Side-chain replacements in a minibinder against a DUF177 domain-containing protein

The target was a DUF177 domain-containing protein from Gemmatimonadota, with the sequence: MLRIDVRALHEGPVETTGLLEPGDETFGGLGLEFDGPVAVEGRLSQTGDDEFFWKAHVKGRVRGTCRRCLRDMVSDLDTEVGVLFSADPDAVEDPAVYPLSAPVIQVDVRPAVREEIALAASAYPLCRQECAGLCARCGADLNDGPCSCTAPSS

The starting design, an 88-residue minibinder, had the sequence: LDLFKLFKAVKGFLIAYFKEVKKNGGPKNEKMYEMAKKMFREHLNITSEEEFKKKMRDQEFRDLFFDIIDEILKDPEYRKIFKKALRQ

In silico complex, binder last:
Amino acid sequence: MLRIDVRALHEGPVETTGLLEPGDETFGGLGLEFDGPVAVEGRLSQTGDDEFFWKAHVKGRVRGTCRRCLRDMVSDLDTEVGVLFSADPDAVEDPAVYPLSAPVIQVDVRPAVREEIALAASAYPLCRQECAGLCARCGADLNDGPCSCTAPSS
Amino acid sequence: LDLFKLFKAVKGFLIAYFKEVKKNGGPKNEKMYEMAKKMFREHLNITSEEEFKKKMRDQEFRDLFFDIIDEILKDPEYRKIFKKALRQ
Repeated sequence: MLRIDVRALHEGPVETTGLLEPGDETFGGLGLEFDGPVAVEGRLSQTGDDEFFWKAHVKGRVRGTCRRCLRDMVSDLDTEVGVLFSADPDAVEDPAVYPLSAPVIQVDVRPAVREEIALAASAYPLCRQECAGLCARCGADLNDGPCSCTAPSS
Repeated sequence: LDLFKLFKAVKGFLIAYFKEVKKNGGPKNEKMYEMAKKMFREHLNITSEEEFKKKMRDQEFRDLFFDIIDEILKDPEYRKIFKKALRQ
């Protein structure tokens, strides 16, 4: 449940648990290819009038490339989220604050899921700890062995 | 994620970053400052996707590009600036 009725928060924080399929509308237009669903495990709490703090883990597997050798790889993403949802028009200047429309009846955390997973996907890891990368001259994957470009040839 | 869009967001980040460094009378993080200067000085004029793809063949450029992103993602204030740049 990733849309929370604010009345449920009167009794304390509410768990925000859900699976978002790779084709979920939440991720439309990001250009991300997920290898399986995106898992959300979080807690939403009220911190003031029409102000809510969301703390969560967002986990997914994304298809990308190694930062050095550019091989296709799947990366595990596990990011911690701490953001505010607020109806205060002055608060929207802060990128860590997500706007709510008055009257606030529900808080939908999916916009934060979208943005935080996109941020995590901006980090491109190595395919292996000792990745040799590509030859600067010919583009050969040096993990497959040396290329002829480094041989003396005078 | 589109790497050229990501590169444009890094450029947007760097513009805002240098404004903050000037406003504050200097950088707080020398490592980030040196990497930011190198990216700005050497690569500011990359404006086409074709030129960006050519630069991505260079491992020193890739390392610099992704090292900057790694430092951005570690700092809550840098993350805010970067998030705004990605929204553009």

All structures and effects on binding described here were inferred by computation, and none was measured.

The first mutant combined R79L and R87E in binder helix 5 and was predicted to weaken binding greatly. In the starting design, Arg79 formed a salt bridge with target Glu116, while Arg87 paired with target Glu115 and hydrogen-bonded to the backbone of target Pro95. The mutant could not be placed reliably on the target. Removing positive charge and adding a carboxylate beside this acidic patch was a likely cause, although the replacements were not separated. The starting design remained the baseline.

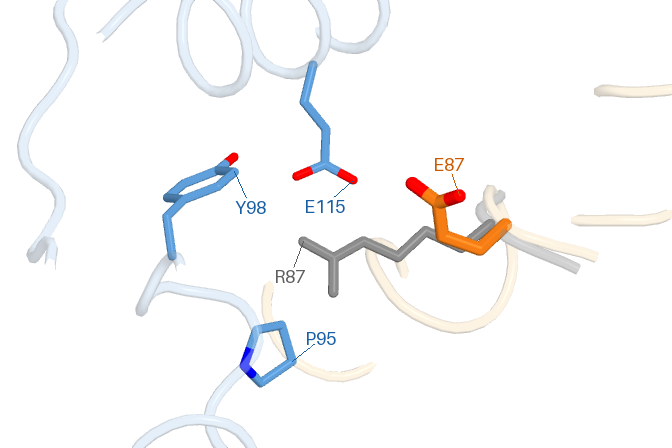
R87E, overlaid on the earlier design's pose, is shown with target Pro95, Tyr98 and Glu115, with the old side chain gray, the new one orange and target residues blue. Only one of the repeated predictions is pictured each time, with dashes for its possible hydrogen bonds; the text follows the consensus of the predictions, so the two can differ.

Pairing L73I in helix 4 with F82I in helix 5 gave a far poorer predicted binder. Binder Leu73 had rested against target Leu119 and Ala123, and binder Phe82 against the same leucine, but the mutant had no dependable binding mode. Both positions stayed hydrophobic, which suggested that side-chain shape mattered at one or both.

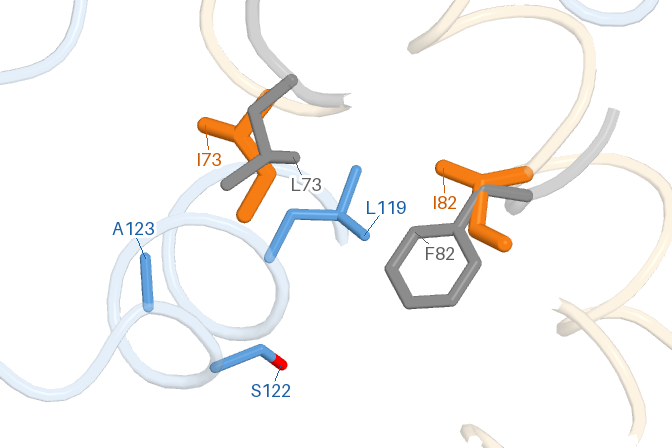
L73I and F82I are shown with target Leu119, Ser122 and Ala123.

K5L in helix 1, together with L44P in a loop, was expected to help. Neither original residue had a lasting contact with the target. Leu5 just grazed target Gly29, and Pro44 stayed out of the interface, so the contacts explained little and neither replacement could be credited alone. Both entered the baseline.

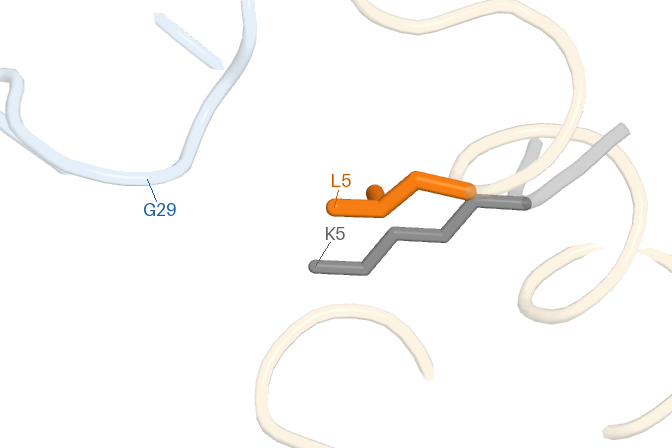
K5L is shown with target Gly29.

F66D, in helix 4, was predicted to weaken binding sharply. Binder Phe66 had lain against target Arg67 and Tyr124 and made a backbone hydrogen bond to that arginine. With aspartate, no credible complex emerged. A carboxylate might seem a good partner for arginine, but this site apparently favored a broad nonpolar surface against the two large target side chains.

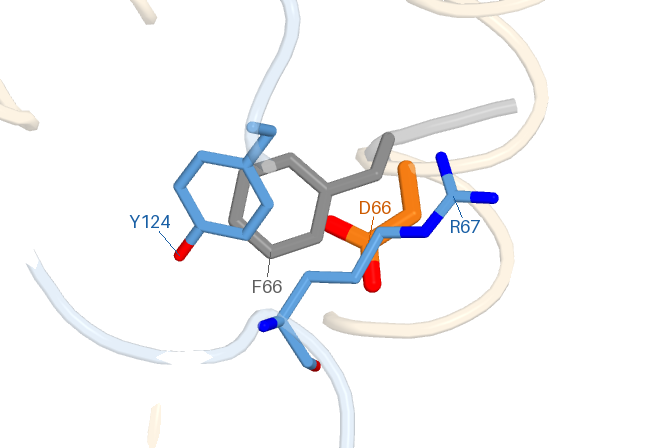
F66D is shown with target Arg67 and Tyr124.

The helix 1 mutant L3F was inferior by the score. Phenylalanine leaned on target Tyr124 as leucine had, while binder Lys83 and Arg87 lost their packing against target Pro95. The larger ring found no new partner and may have shifted the binder at the expense of helix 5.

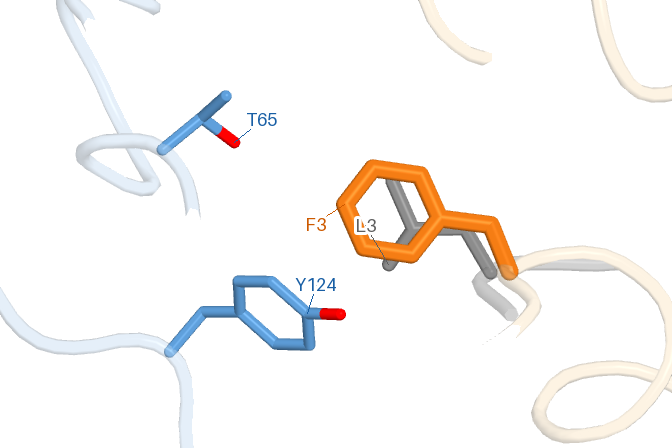
L3F is shown with target Thr65 and Tyr124.

At the same position, L3A was superior by the score and was carried forward. The packing of leucine against target Tyr124 gave way to a backbone hydrogen bond with that residue. Taken with the phenylalanine result, this suggested that a small side chain let the start of helix 1 approach the target more closely.

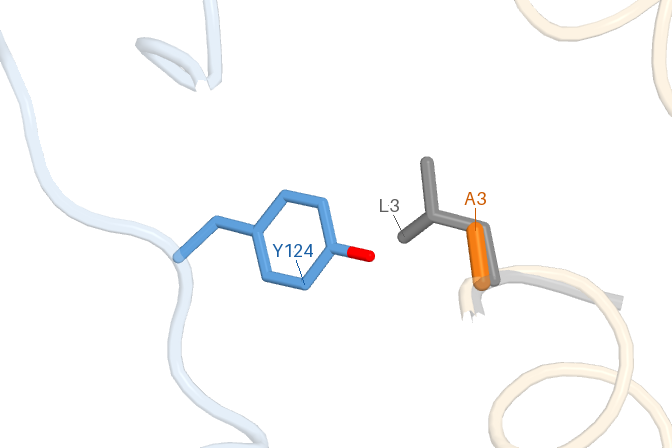
L3A is shown with target Tyr124.

Combining F82I and K83R in helix 5 was expected to hurt severely. In the baseline, Phe82 contacted target Leu119 and Ser122, and Lys83 lay along target Glu115 while forming a salt bridge with Glu116. The mutant's position on the target was uncertain. Since charge was preserved, the loss of the aromatic ring or the bulkier end of arginine could have been responsible.

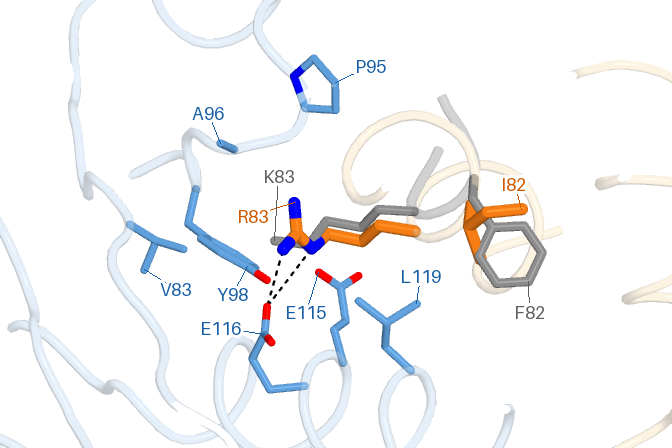
K83R and F82I are shown with target Val83, Pro95, Ala96, Tyr98, Glu115, Glu116 and Leu119.

K28R, in a binder loop, produced a better predicted binder, which became the baseline. Neither lysine nor arginine engaged the target consistently, and elsewhere binder Leu5 lost its contact with target Leu30. The contacts did not account for the gain.

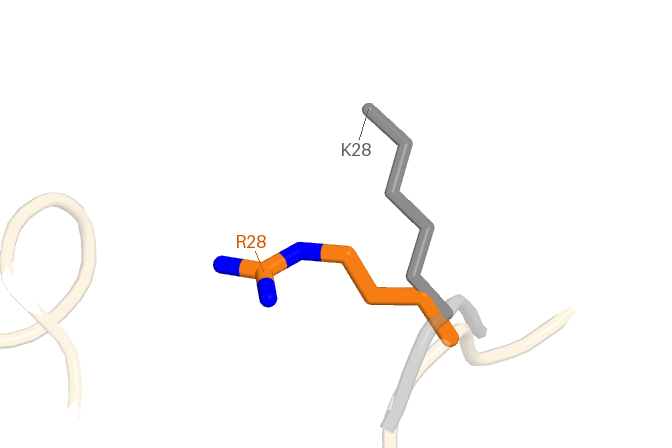
K28R is shown with no target residue near enough to be drawn.

D2S, in the binder's N-terminal loop, was far inferior by the score. Asp2 had made a main-chain hydrogen bond with the backbone of target Leu30, whereas serine only brushed target Leu30 and Tyr124. Binder Leu1 took over that hydrogen bond and left target Ala121 and Ser122, and binder Lys83 lost contact with target Leu119. The terminus appeared to have slipped by one residue, suggesting that a side chain can help position a segment even when its residue binds through the backbone.

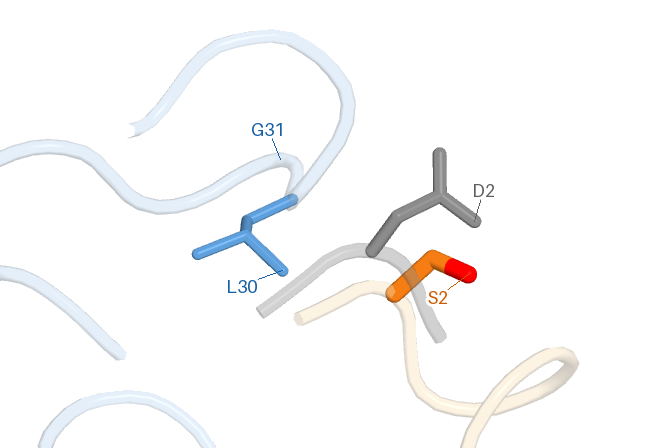
D2S is shown with target Leu30 and Gly31.

R57K, in helix 3, left predicted binding essentially unchanged. Neither residue had a steady partner on the target, and the positive charge was conserved. The baseline was kept as it was.

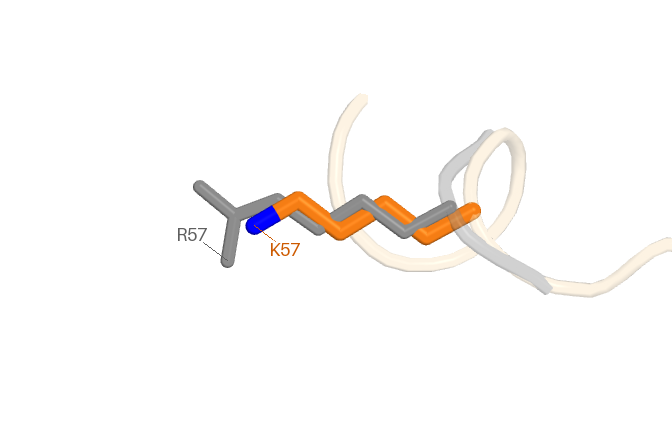
R57K is shown with no target residue within drawing distance.

The helix 5 replacement I81M was expected to hurt considerably. Position 81 made no persistent target contact with either side chain, yet binder Leu1 and Phe82 both lost their packing against target Ser122. The effect was presumably indirect, perhaps through the way helix 5 settled in this particular sequence.

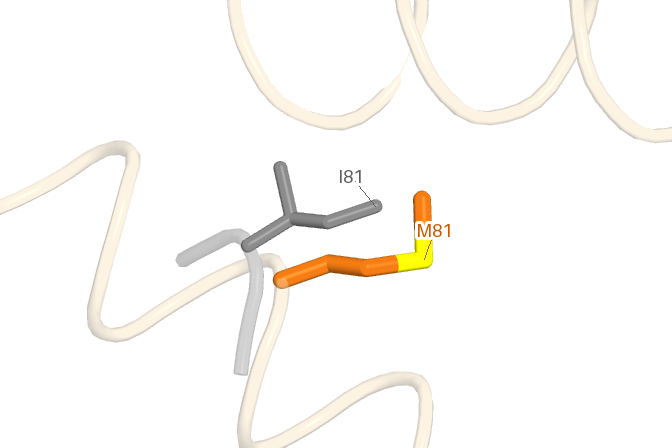
I81M is shown without target residues, as none lay close enough.

F66V gave a poorer predicted binder. Valine still met target Arg67 and Tyr124, but other contacts shifted. Binder Leu1 gained target Leu32 while losing Ala118, Ala121 and its backbone hydrogen bond to Tyr124. Binder Met56 reached target Tyr124, and binder Arg57 hydrogen-bonded to the backbone of target Gly139. The penalty was milder than that seen earlier with aspartate, consistent with a site that preferred nonpolar residues and was better filled by the ring.

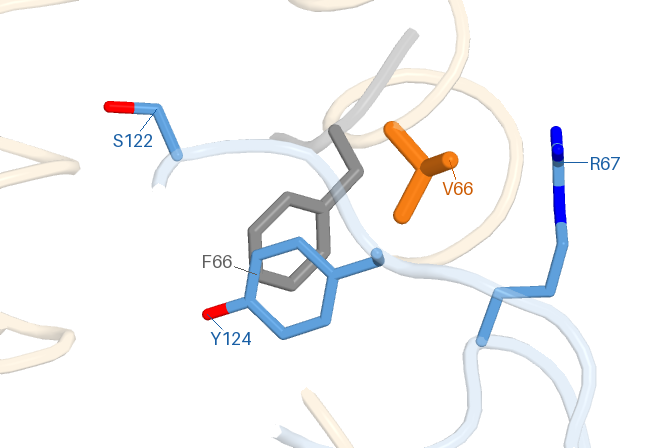
F66V is shown with target Arg67, Ser122 and Tyr124.

On its own, L73I was predicted to weaken binding greatly. Leu73 made only light contact with target Leu119 and Ala123 in this baseline. Isoleucine settled against Ala123, and binder Leu86 lost its hold on target Leu119. New packing of binder Leu5 on target Leu30 and binder Arg62 on target Arg68 did not compensate. Branching next to the backbone may have disturbed the fit of helices 4 and 5. This replacement could thus have explained much of the penalty in its earlier pairing with F82I.

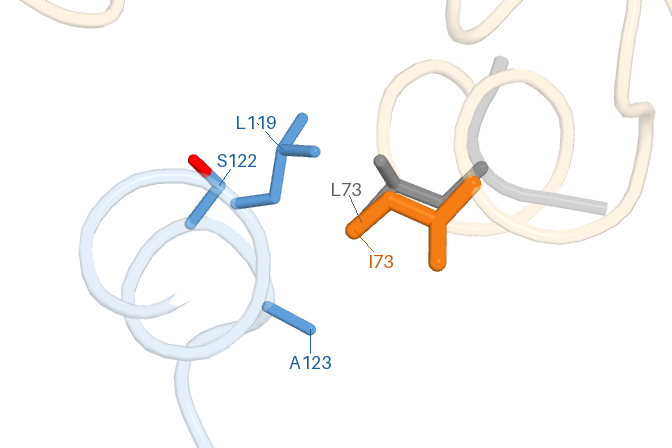
L73I is shown with target Leu119, Ser122 and Ala123.

A mutant carrying L1V, R57K, D67N and I81M was predicted to strengthen binding, and all four replacements passed into the baseline. Val1 kept leucine's contacts with target Ala118 and Ala121 and the backbone hydrogen bond to Tyr124, but exchanged target Leu30 and Ser122 for Leu32. In helix 4, binder Asp67 had already lost its starting salt bridge to target Arg67, and asparagine touched that residue only lightly. Binder Lys57 and Met81 had no steady target contacts. Elsewhere, binder Ala3, Leu5 and Lys84 gained packing against target Tyr124, Leu30 and Pro95, respectively.

A better-seated N-terminus was a plausible explanation, but no single replacement could be given the credit. R57K alone had been neutral and I81M alone strongly unfavorable, so the other changes either outweighed the cost of methionine or removed it.

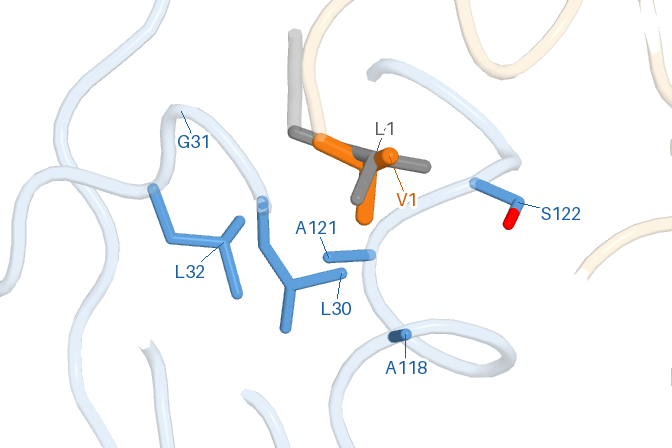
L1V is shown with target Leu30, Gly31, Leu32, Ala118, Ala121 and Ser122.

Together, L5F, D63N, F66V and L73D made a far poorer predicted binder. In the baseline, Leu5 rested on target Leu30, Asp63 formed a salt bridge with target Arg68, Phe66 covered target Arg67 and Tyr124, and Leu73 skimmed target Leu119 and Ala123. No reliable arrangement was found for the mutant. F66V had been unfavorable alone, and neutralizing Asp63 or placing a charge beside the nonpolar target patch may have added to the cost. The part played by L5F was unknown.

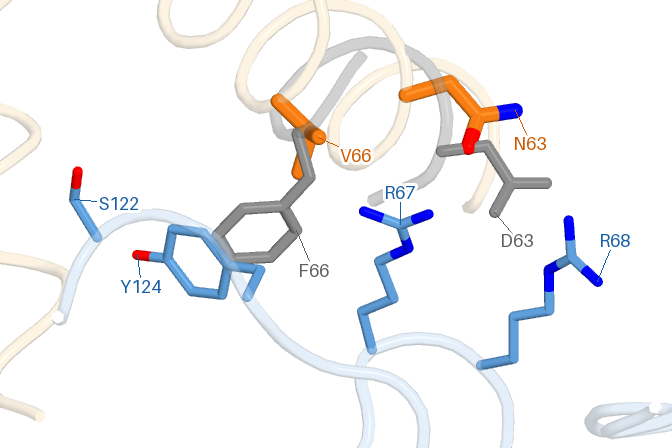
F66V and D63N are shown with target Arg67, Arg68, Ser122 and Tyr124.

L86I, in helix 5, was expected to hurt. Leucine had packed against target Leu119, which isoleucine scarcely reached. Binder Val1 also lost target Ala121, and binder Leu5 lost target Leu30. Moving the branch toward the backbone probably withdrew nonpolar surface from the target helix, and the replacement was not kept.

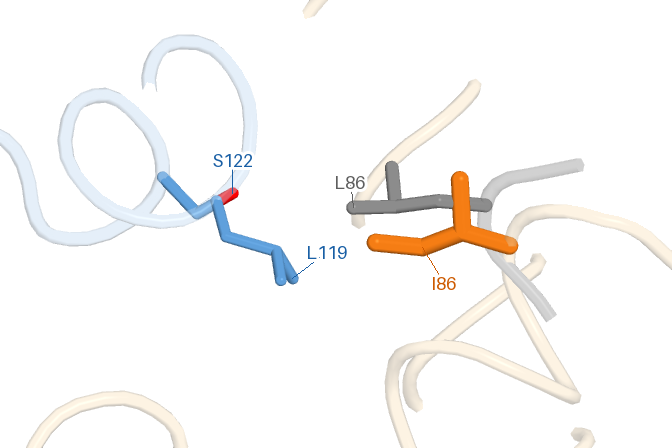
L86I is shown with target Leu119 and Ser122.

The best design overall carried L1V, L3A, K5L, K28R, L44P, R57K, D67N and I81M. It was a far better predicted binder than the starting design, and its interface was modelled with confidence. Its sequence was: VDAFLLFKAVKGFLIAYFKEVKKNGGPRNEKMYEMAKKMFREHPNITSEEEFKKKMKDQEFRDLFFNIIDEILKDPEYRKMFKKALRQ

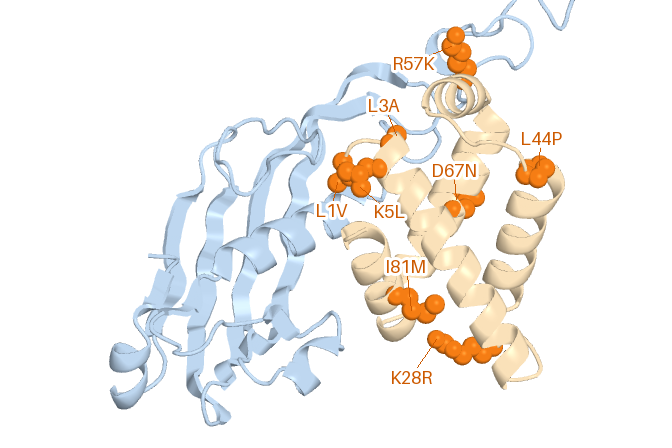
The final complex is shown with the target pale blue, the binder pale orange and side chains that differ from the start as orange spheres.

The predictions favored a binder that covered the target surface from Ala118 to Tyr124 with nonpolar side chains and matched the charges on either side. At the binder's N-terminus, they preferred a small alanine at position 3 beside target Tyr124, and aspartate over serine at position 2, where the backbone bonded to target Leu30. Binder Val1, Leu5, Leu6 and Ile69 supplied nonpolar packing, although their individual contributions were not isolated. Position 66 was best served by phenylalanine against target Arg67 and Tyr124, and positions 73 and 86 by leucine, which together with binder Phe82 surrounded target Leu119.

Around this center, the favored design set acidic Asp63 and Asp70 against target Arg68 and Arg67, whose backbones accepted hydrogen bonds from binder Arg62. Its basic Arg79, Lys83 and Arg87 faced target Glu115 and Glu116. The predictions disfavored removing and reversing charge in that basic group, an aromatic ring at binder position 3, a smaller or acidic residue at 66, and isoleucine in place of leucine at 73 or 86.